The starting design was a 116-residue nanobody (VHH) that sat against the β-strands and adjoining loops of a DUF1573 domain-containing protein from Desulfobacterales. Every structure and binding outcome described here is a prediction, with no experimental measurement behind it.

Target sequence, possibly a single domain of the protein: MSTSGYGGHSVRKIMKVHTNDPAQSLIRIELIGQVKTFVRLSPGHIELSGKAGQKITSTMTITPVDQEIDFKITQSTARDKQNIRFEIKRNDQDAGSPFYELIVENIKNDPGIYADLITIWTDTSRKIPIRVFGNITQ

Starting nanobody: EVQLVESGGGLVQAGGSLGLSCSASGLTLSNVANGWYRQAPGKQREFVARIYNAGNARYADTVKGRFTISRDNAKNTVYLQMNSLKPEDTAVYYCSSRVGLDDHYWGQGTLVTVSS

Co-folded model of the target and the binder:
Amino acid sequence: MSTSGYGGHSVRKIMKVHTNDPAQSLIRIELIGQVKTFVRLSPGHIELSGKAGQKITSTMTITPVDQEIDFKITQSTARDKQNIRFEIKRNDQDAGSPFYELIVENIKNDPGIYADLITIWTDTSRKIPIRVFGNITQ
Amino acid sequence: EVQLVESGGGLVQAGGSLGLSCSASGLTLSNVANGWYRQAPGKQREFVARIYNAGNARYADTVKGRFTISRDNAKNTVYLQMNSLKPEDTAVYYCSSRVGLDDHYWGQGTLVTVSS
């Protein structure tokens, strides 16, 4: 079963929810409708807010939803690259199942807002898109 | 200059509870990952708990279910509530903060002794 990651759609083991006059809401669903992701992101996106000149960072955890799912991150890129730098670290020394930490740091020197997209590729056929929003004030 | 100051350590009987706190200056804790580590005599420093920017937490298996990490952003303080303490929990407990890609800060430590 393949999954498309996070985009407000849905797919995976069987999902979906219903309404009380559901003529057709289920038909196939089988799969219904909903997309299952293979990772859990916390938070769901990166927000970098603070004053220009301060060190502004955020760390997201990326955790496989099933401990039998093991994947490796093979590449990561940011779309624009102008306002952030980032690093991904595998954490397998804490007790429990391994997970990844995405650490993102603002590098914009002037006040302003921005958005970027970090795409993380894995050794499966799946990728993890992560939105980044910056709000740098005076 | 960043400072992390732990407090709350002391002597407690096995089965008891103790709360640690870590106050920060020069650093806003809600923007960083904050954690607790401990070092028993003759042993390597080991991970205890960490709380991330979003408030999610991770725990070492040896303390899961007994310890709880939390953060009060208004007081710029991280806490470790330790319940059902065992003699094996005796250690110096250190507060730490990981800031961005390059910076990692540590407190001076506070001693917790659990008597049997």

Numbering is sequential along each chain and follows no antibody scheme, and residues belong to the binder unless marked as the target's. In CDR2, Y52 lay against target T59, T61, F99 and E101 and hydrogen-bonded to that glutamate, while R50 formed a salt bridge with target D94. In CDR3, L101 rested on target R85, F86, E87 and I103. The same loop supplied salt bridges from R98 to target E101, from D102 to target R85 and from D103 to target K55.

The first design, L29F+N53E, was predicted to bind better than the start. N53 had only leaned on target S58, whereas E53 also reached target T57 and T59, hydrogen-bonding to their side chains and to the latter's backbone. A longer side chain ending in a carboxylate plausibly suited this row of hydrogen-bond donors. Position 29 made no lasting target contact in either form, although an indirect contribution could not be excluded. Both substitutions were carried forward in the current lead.

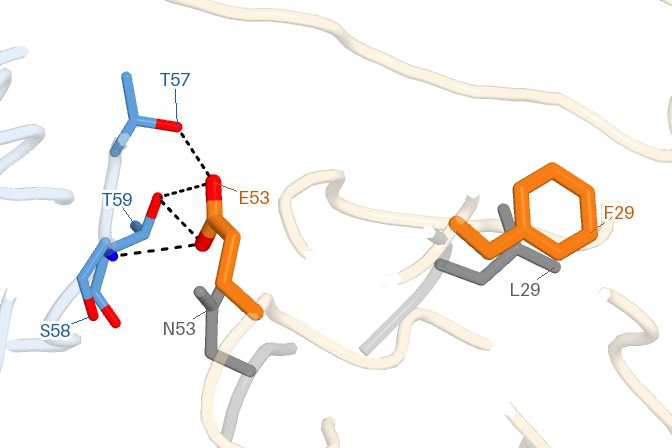
N53E+L29F with target T57, S58 and T59, showing old side chains in gray, new ones in orange and target residues in blue. Here and below, any dashes link polar atoms that lie close in one sampled model; the text goes by what most predictions agree on, which may be fewer bonds.

R98W+D103Y came out far behind the current lead in the prediction. R98 had paired with target E101, hydrogen-bonded to target T59 and touched target I103, while D103 had paired with target K55. The variant could not be placed reliably, so its contacts were unknown. Exchanging complementary charges for bulky, neutral rings was a likely cause, and neither substitution was kept.

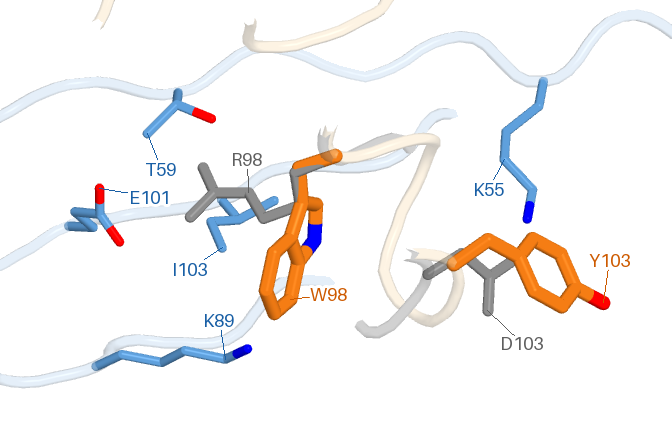
D103Y+R98W laid onto the earlier design's pose, beside target K55, T59, E101 and I103.

For Y52F+D103E, the predicted effect was strongly negative. F52 still covered target T59, T61 and E101, but without a hydroxyl it lost the hydrogen bond to the glutamate. E103 preserved the salt bridge with target K55, while the one between R50 and target D94 disappeared. The missing hydroxyl was a reasonable suspect, though the longer acid at position 103 may have shared the blame.

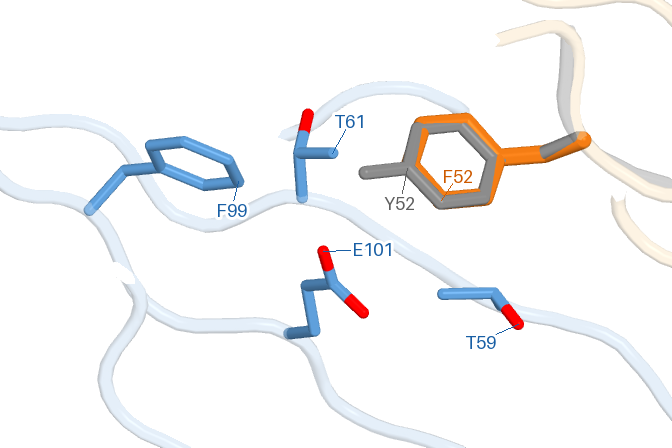
Y52F among target T59, T61, F99 and E101.

The design Y52F+L101G was predicted to bind far worse, and it too was discarded. It removed the hydroxyl that had bonded to target E101, along with the leucine side chain that lay on target I103 in the current lead. No dependable model of the complex emerged. Glycine offers almost no packing surface and makes a loop more flexible, which may have compounded the change at position 52.

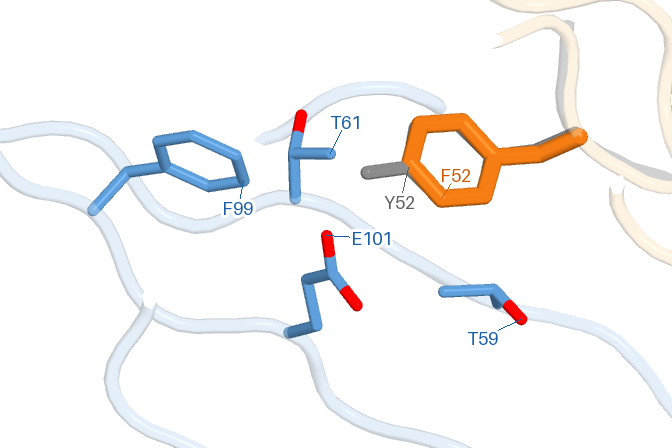
The Y52F site, with target T59, T61, F99 and E101.

Together, R50L+R58I were expected to hurt binding. In the current lead, R50 bridged to target D94 and E101, but L50 merely grazed the glutamate. I58 stayed against target F99 while giving up the arginine's contact with target T61 and its hydrogen bond to target T63. Leaving an acidic patch without its positive partner seemed the likelier cost, although the pairing did not separate the effects.

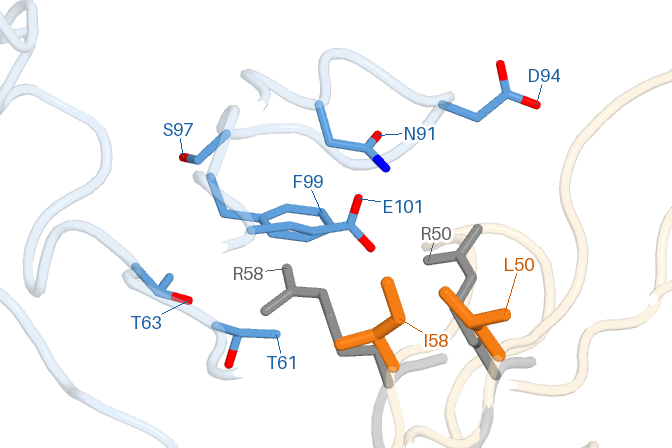
R58I+R50L near target T61, T63, D94, F99 and E101.

With E53Q+R58H, the nanobody came out behind in the prediction. Q53 reproduced the glutamate's contacts along target T57, S58 and T59, although R98 lost its hydrogen bond to target T59. H58 retained contact with target F99 but not with target T61 or T63. A neutral amide generally accepts hydrogen bonds less strongly than a carboxylate, so similar contacts may have been worth less, but the histidine could also have been responsible.

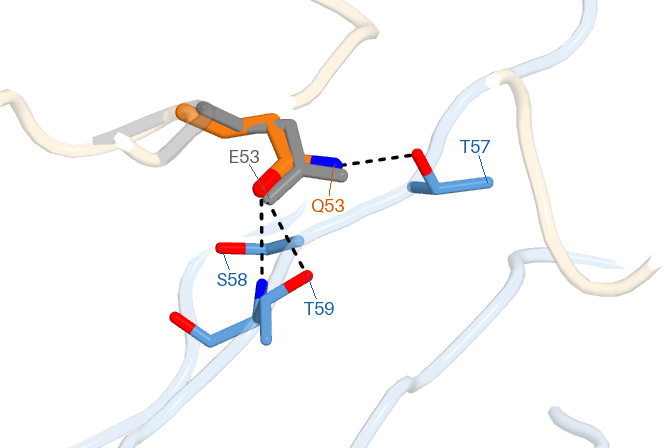
E53Q alongside target T57, S58 and T59.

N56Q+D102W had a negative predicted effect, leaving the current lead in place. Q56 made the same hydrogen bonds as N56, to the backbone of target S42 and T59. W102 lay against target R85 and removed an acid that had sat close to the like charge of target E87. These changes looked harmless or even useful, so the contacts did not explain the result.

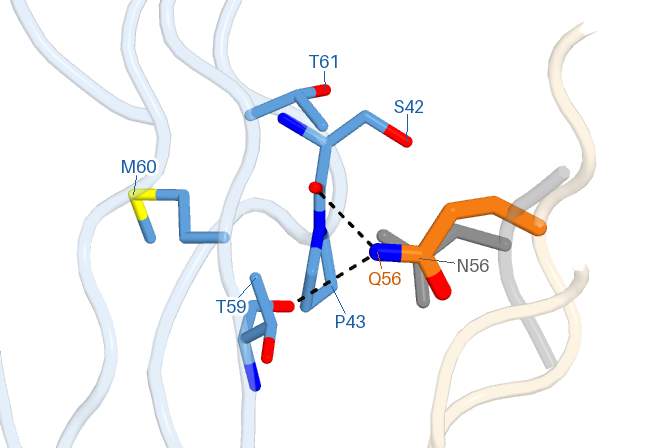
N56Q with target S42, P43, T59, M60 and T61.

The design N31H+L101I came out ahead in the prediction. N31 had only brushed the surface, whereas H31 rested on target I56 and hydrogen-bonded through its backbone to target T57. Where L101 had touched just target I103, I101 also met target R85, F86, E87 and E105, and its backbone bonded to target K89 and E105. D102 regained its salt bridge with target R85. The β-branched isoleucine may have favored an extended backbone suited to the neighboring target strands, though neither substitution was tested alone. Both joined the current lead.

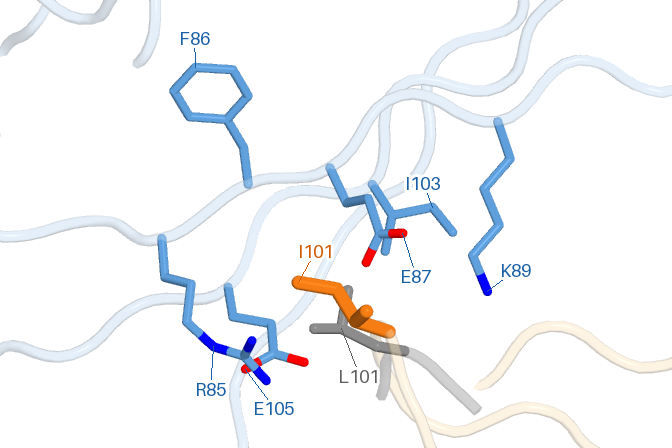
L101I with target R85, F86, E87, K89, I103 and E105.

E53N+I101L, which restored the starting residues at those positions, was predicted to bind far worse than the current lead. N53 hydrogen-bonded to target S58 but lost the glutamate's bonds to target T57 and T59. L101 covered the same residues as isoleucine, without the backbone bond to target K89. Elsewhere, H31 slipped off target I56. The result supported the inference that E53, I101 or both had contributed to the earlier gains.

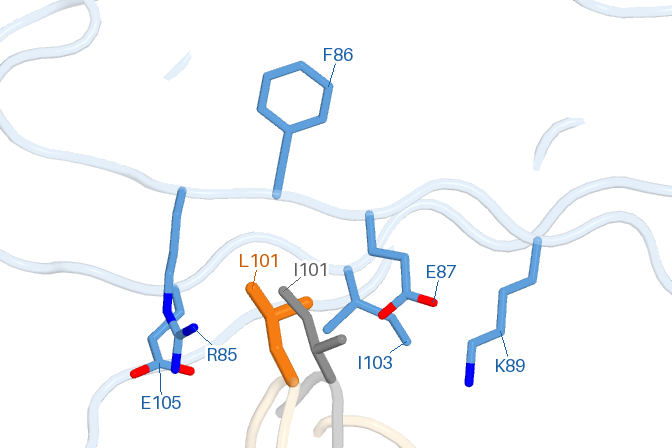
I101L beside target R85, F86, E87, K89, I103 and E105.

The predicted effect of E53R+R58W was strongly negative. The nanobody adopted a different pose, in which R53 left the strand around target T57 and T59 for target D70 and a salt bridge with target D123. W58 lay against target Q67, A95 and G96 instead of target F99. Charge reversal, added bulk or both may have made the original fit untenable, and the new contacts did not appear to compensate.

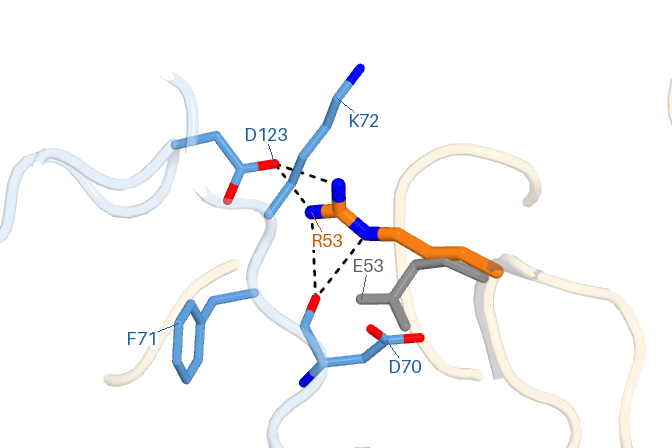
E53R with the old binder laid onto the new pose, near target D70, F71, K72 and D123.

H31M+R58H was expected to hurt and was not retained. M31 found no stable partner, giving up the histidine's contacts with target I56 and T57, while H58 lay on target F99 as arginine had. E53 also lost hydrogen bonds to target T57 and T59, which V32 now touched. The cost plausibly came from disturbing the polar contacts along this strand.

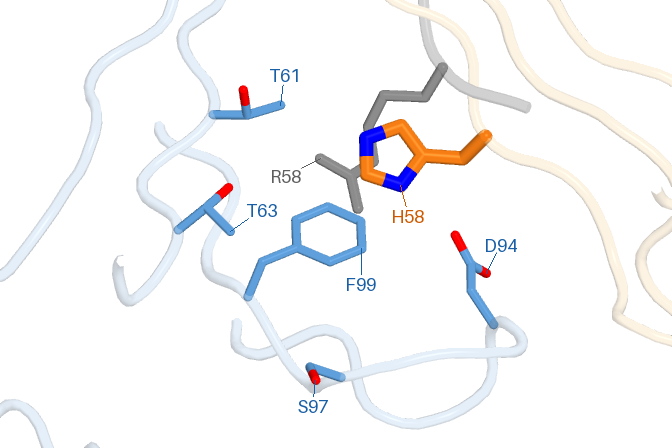
R58H with target T61, T63, D94, S97 and F99.

Carrying H31Q+R58T, the nanobody was predicted to bind much worse. Q31 only skimmed target Q54 and T57, whereas T58 maintained contact with target F99. In CDR3, I101 lost both its packing and its backbone hydrogen bond with target E105. A flexible glutamine may have been a poor replacement for the histidine ring against target I56, although a cost from the threonine remained possible.

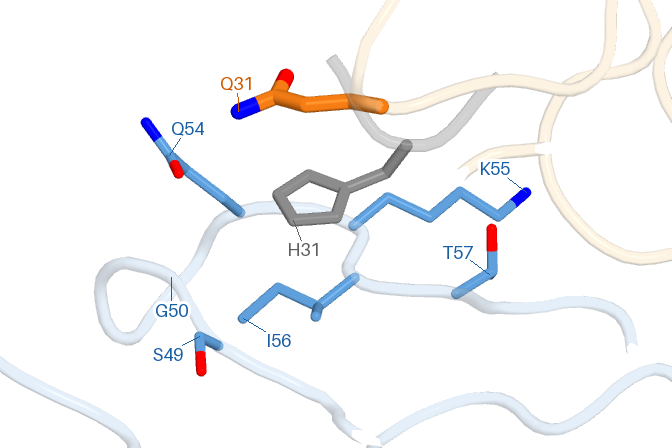
H31Q near target S49, Q54, I56 and T57.

H31Q+G100Q came out far behind in the prediction. H31 had engaged target I56 and T57, and G100 had lain just within reach of target T57, I103 and E105. The variant's placement was too uncertain for new contacts to be read. Beyond the loss of histidine, a side chain at position 100 may have crowded the interface or disfavored a backbone shape available to glycine.

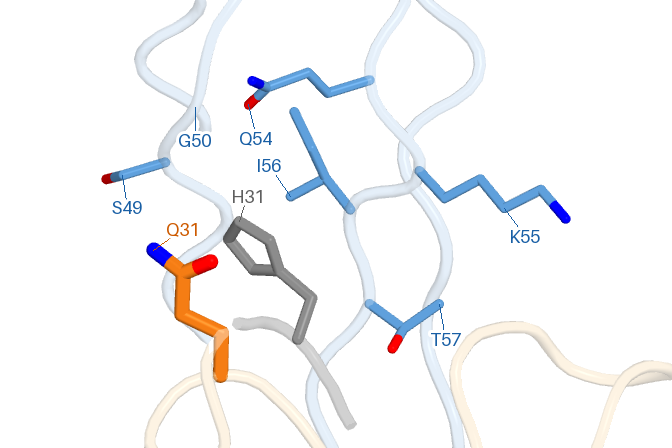
The H31Q site, with target S49, G50 and Q54 through T57.

For H31N+H104D, the predicted effect was large and negative. N31 made only glancing contact with target T57 and no longer rested on target I56. Position 104 had no persistent target partner before or after, yet I101 lost its backbone bond to target K89, and R98 now sat near that like-charged lysine. Both a looser CDR1 contact and an indirect shift in CDR3 could have contributed.

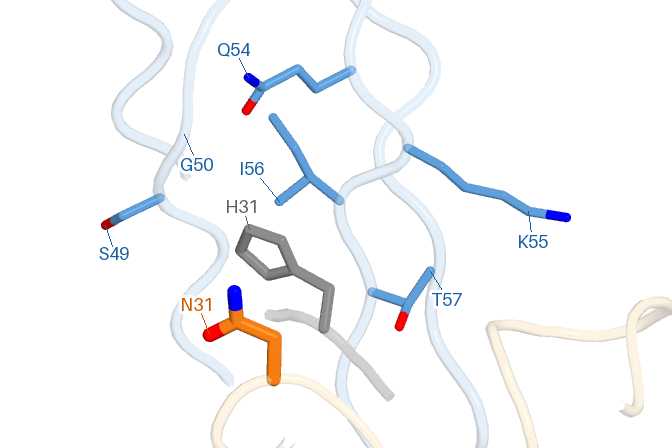
H31N beside target S49, Q54, I56 and T57.

N56V+D102Y was expected to hurt considerably. Valine has no polar side-chain group, and V56 lost the asparagine's hydrogen bond to the backbone of target S42. Y102 removed the like-charge approach to target E87 but reduced the salt bridge with target R85 to a faint touch. H31 and E53 also lost contact with target I56 and T57, respectively. New interactions elsewhere, including Y52 against target F99, apparently did not offset these losses.

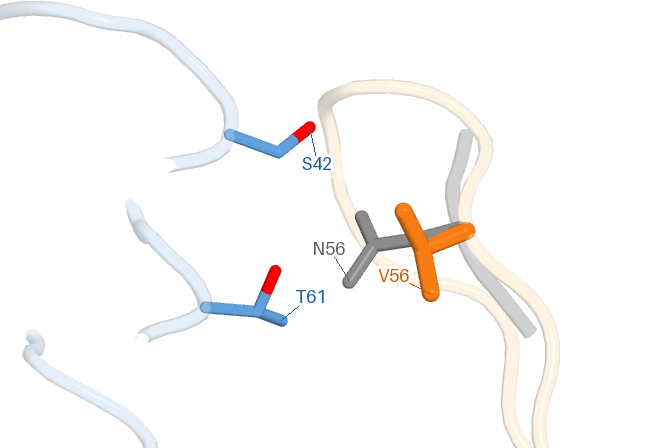
N56V with the old binder laid onto the new pose, beside target S42 and T61.

The design H31F+G100N was predicted to bind far worse, so the current lead was again unchanged. It replaced the histidine that lay on target I56 and the glycine that skirted target T57, I103 and E105, and it yielded no trustworthy pose. As with G100Q, lack of room at position 100 was a possible reason, but both designs had also changed position 31.

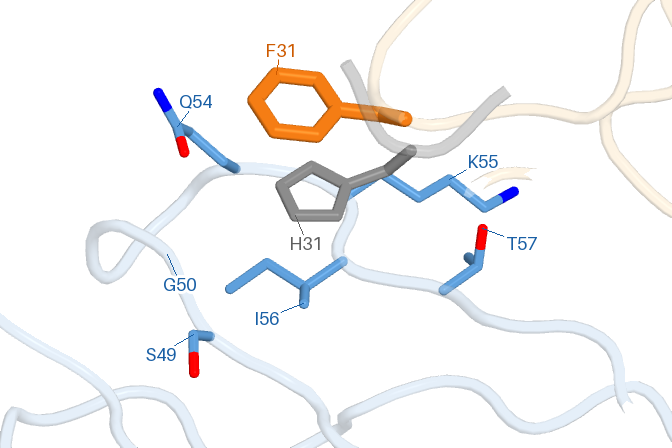
H31F laid onto the earlier design's pose, near target S49, Q54, I56 and T57.

With A57I+R58V, the predicted effect was positive, and both substitutions were kept. Position 57 had no sustained target contact in either form, and V58 lay on target F99 as R58 had. Nearby, N56 gained packing against target S42 and a hydrogen bond to the backbone of target T59. Adjacent β-branched residues may have steadied this stretch of CDR2, but the contacts of the substituted residues did not themselves explain the gain.

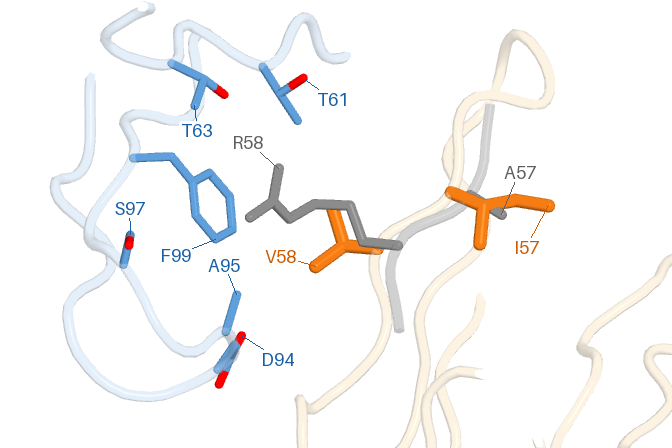
R58V+A57I with target T61, T63, D94 and F99.

This design was the best overall and was predicted to bind far better than the start, with a confidently modelled interface. It carried L29F+N31H+N53E+A57I+R58V+L101I.

Final nanobody: EVQLVESGGGLVQAGGSLGLSCSASGLTFSHVANGWYRQAPGKQREFVARIYEAGNIVYADTVKGRFTISRDNAKNTVYLQMNSLKPEDTAVYYCSSRVGIDDHYWGQGTLVTVSS

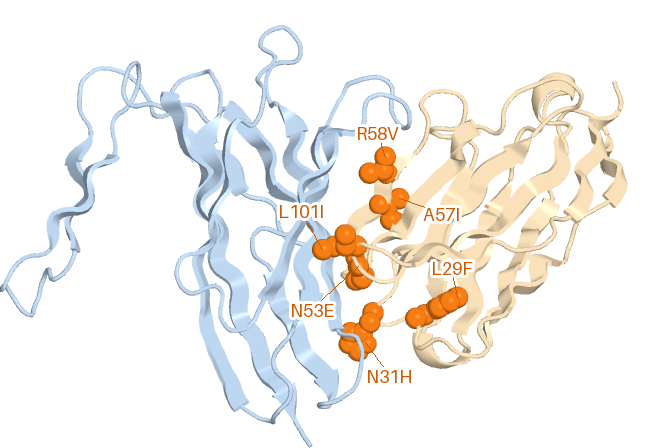
The whole final complex, with the target in pale blue, the binder in pale orange and side chains that differ from the start as orange spheres.

Because substitutions always came in pairs, the preferences at individual positions remained inferences. Along the strand bearing target T57 to T61, the predictions favored hydrogen-bonding side chains: glutamate at binder position 53 for target T57 and T59, and asparagine at 56 for the backbone of target S42 and T59. They also favored tyrosine at 52, whose ring covered target T59 and T61 while its hydroxyl reached target E101, and histidine at 31 against target I56.

Around this center, the predictions favored complementary charges, with R50 facing target D94 and E101, R98 facing target E101, D102 facing target R85 and D103 facing target K55. Compact, branched side chains supplied packing, through I101 on the patch around target F86 and I103, and V99 on target K55. V58 on target F99 was favored in combination with I57, although merely touching that ring did not distinguish it from most other residues tried there.

The changes to avoid, on these predictions, were replacing the salt-bridging residues with aromatic or aliphatic ones, removing the hydroxyl of Y52, and shortening, neutralizing or reversing the charge of E53. Designs that gave up H31 or N56, or placed a side chain on G100, also consistently came out behind in the prediction.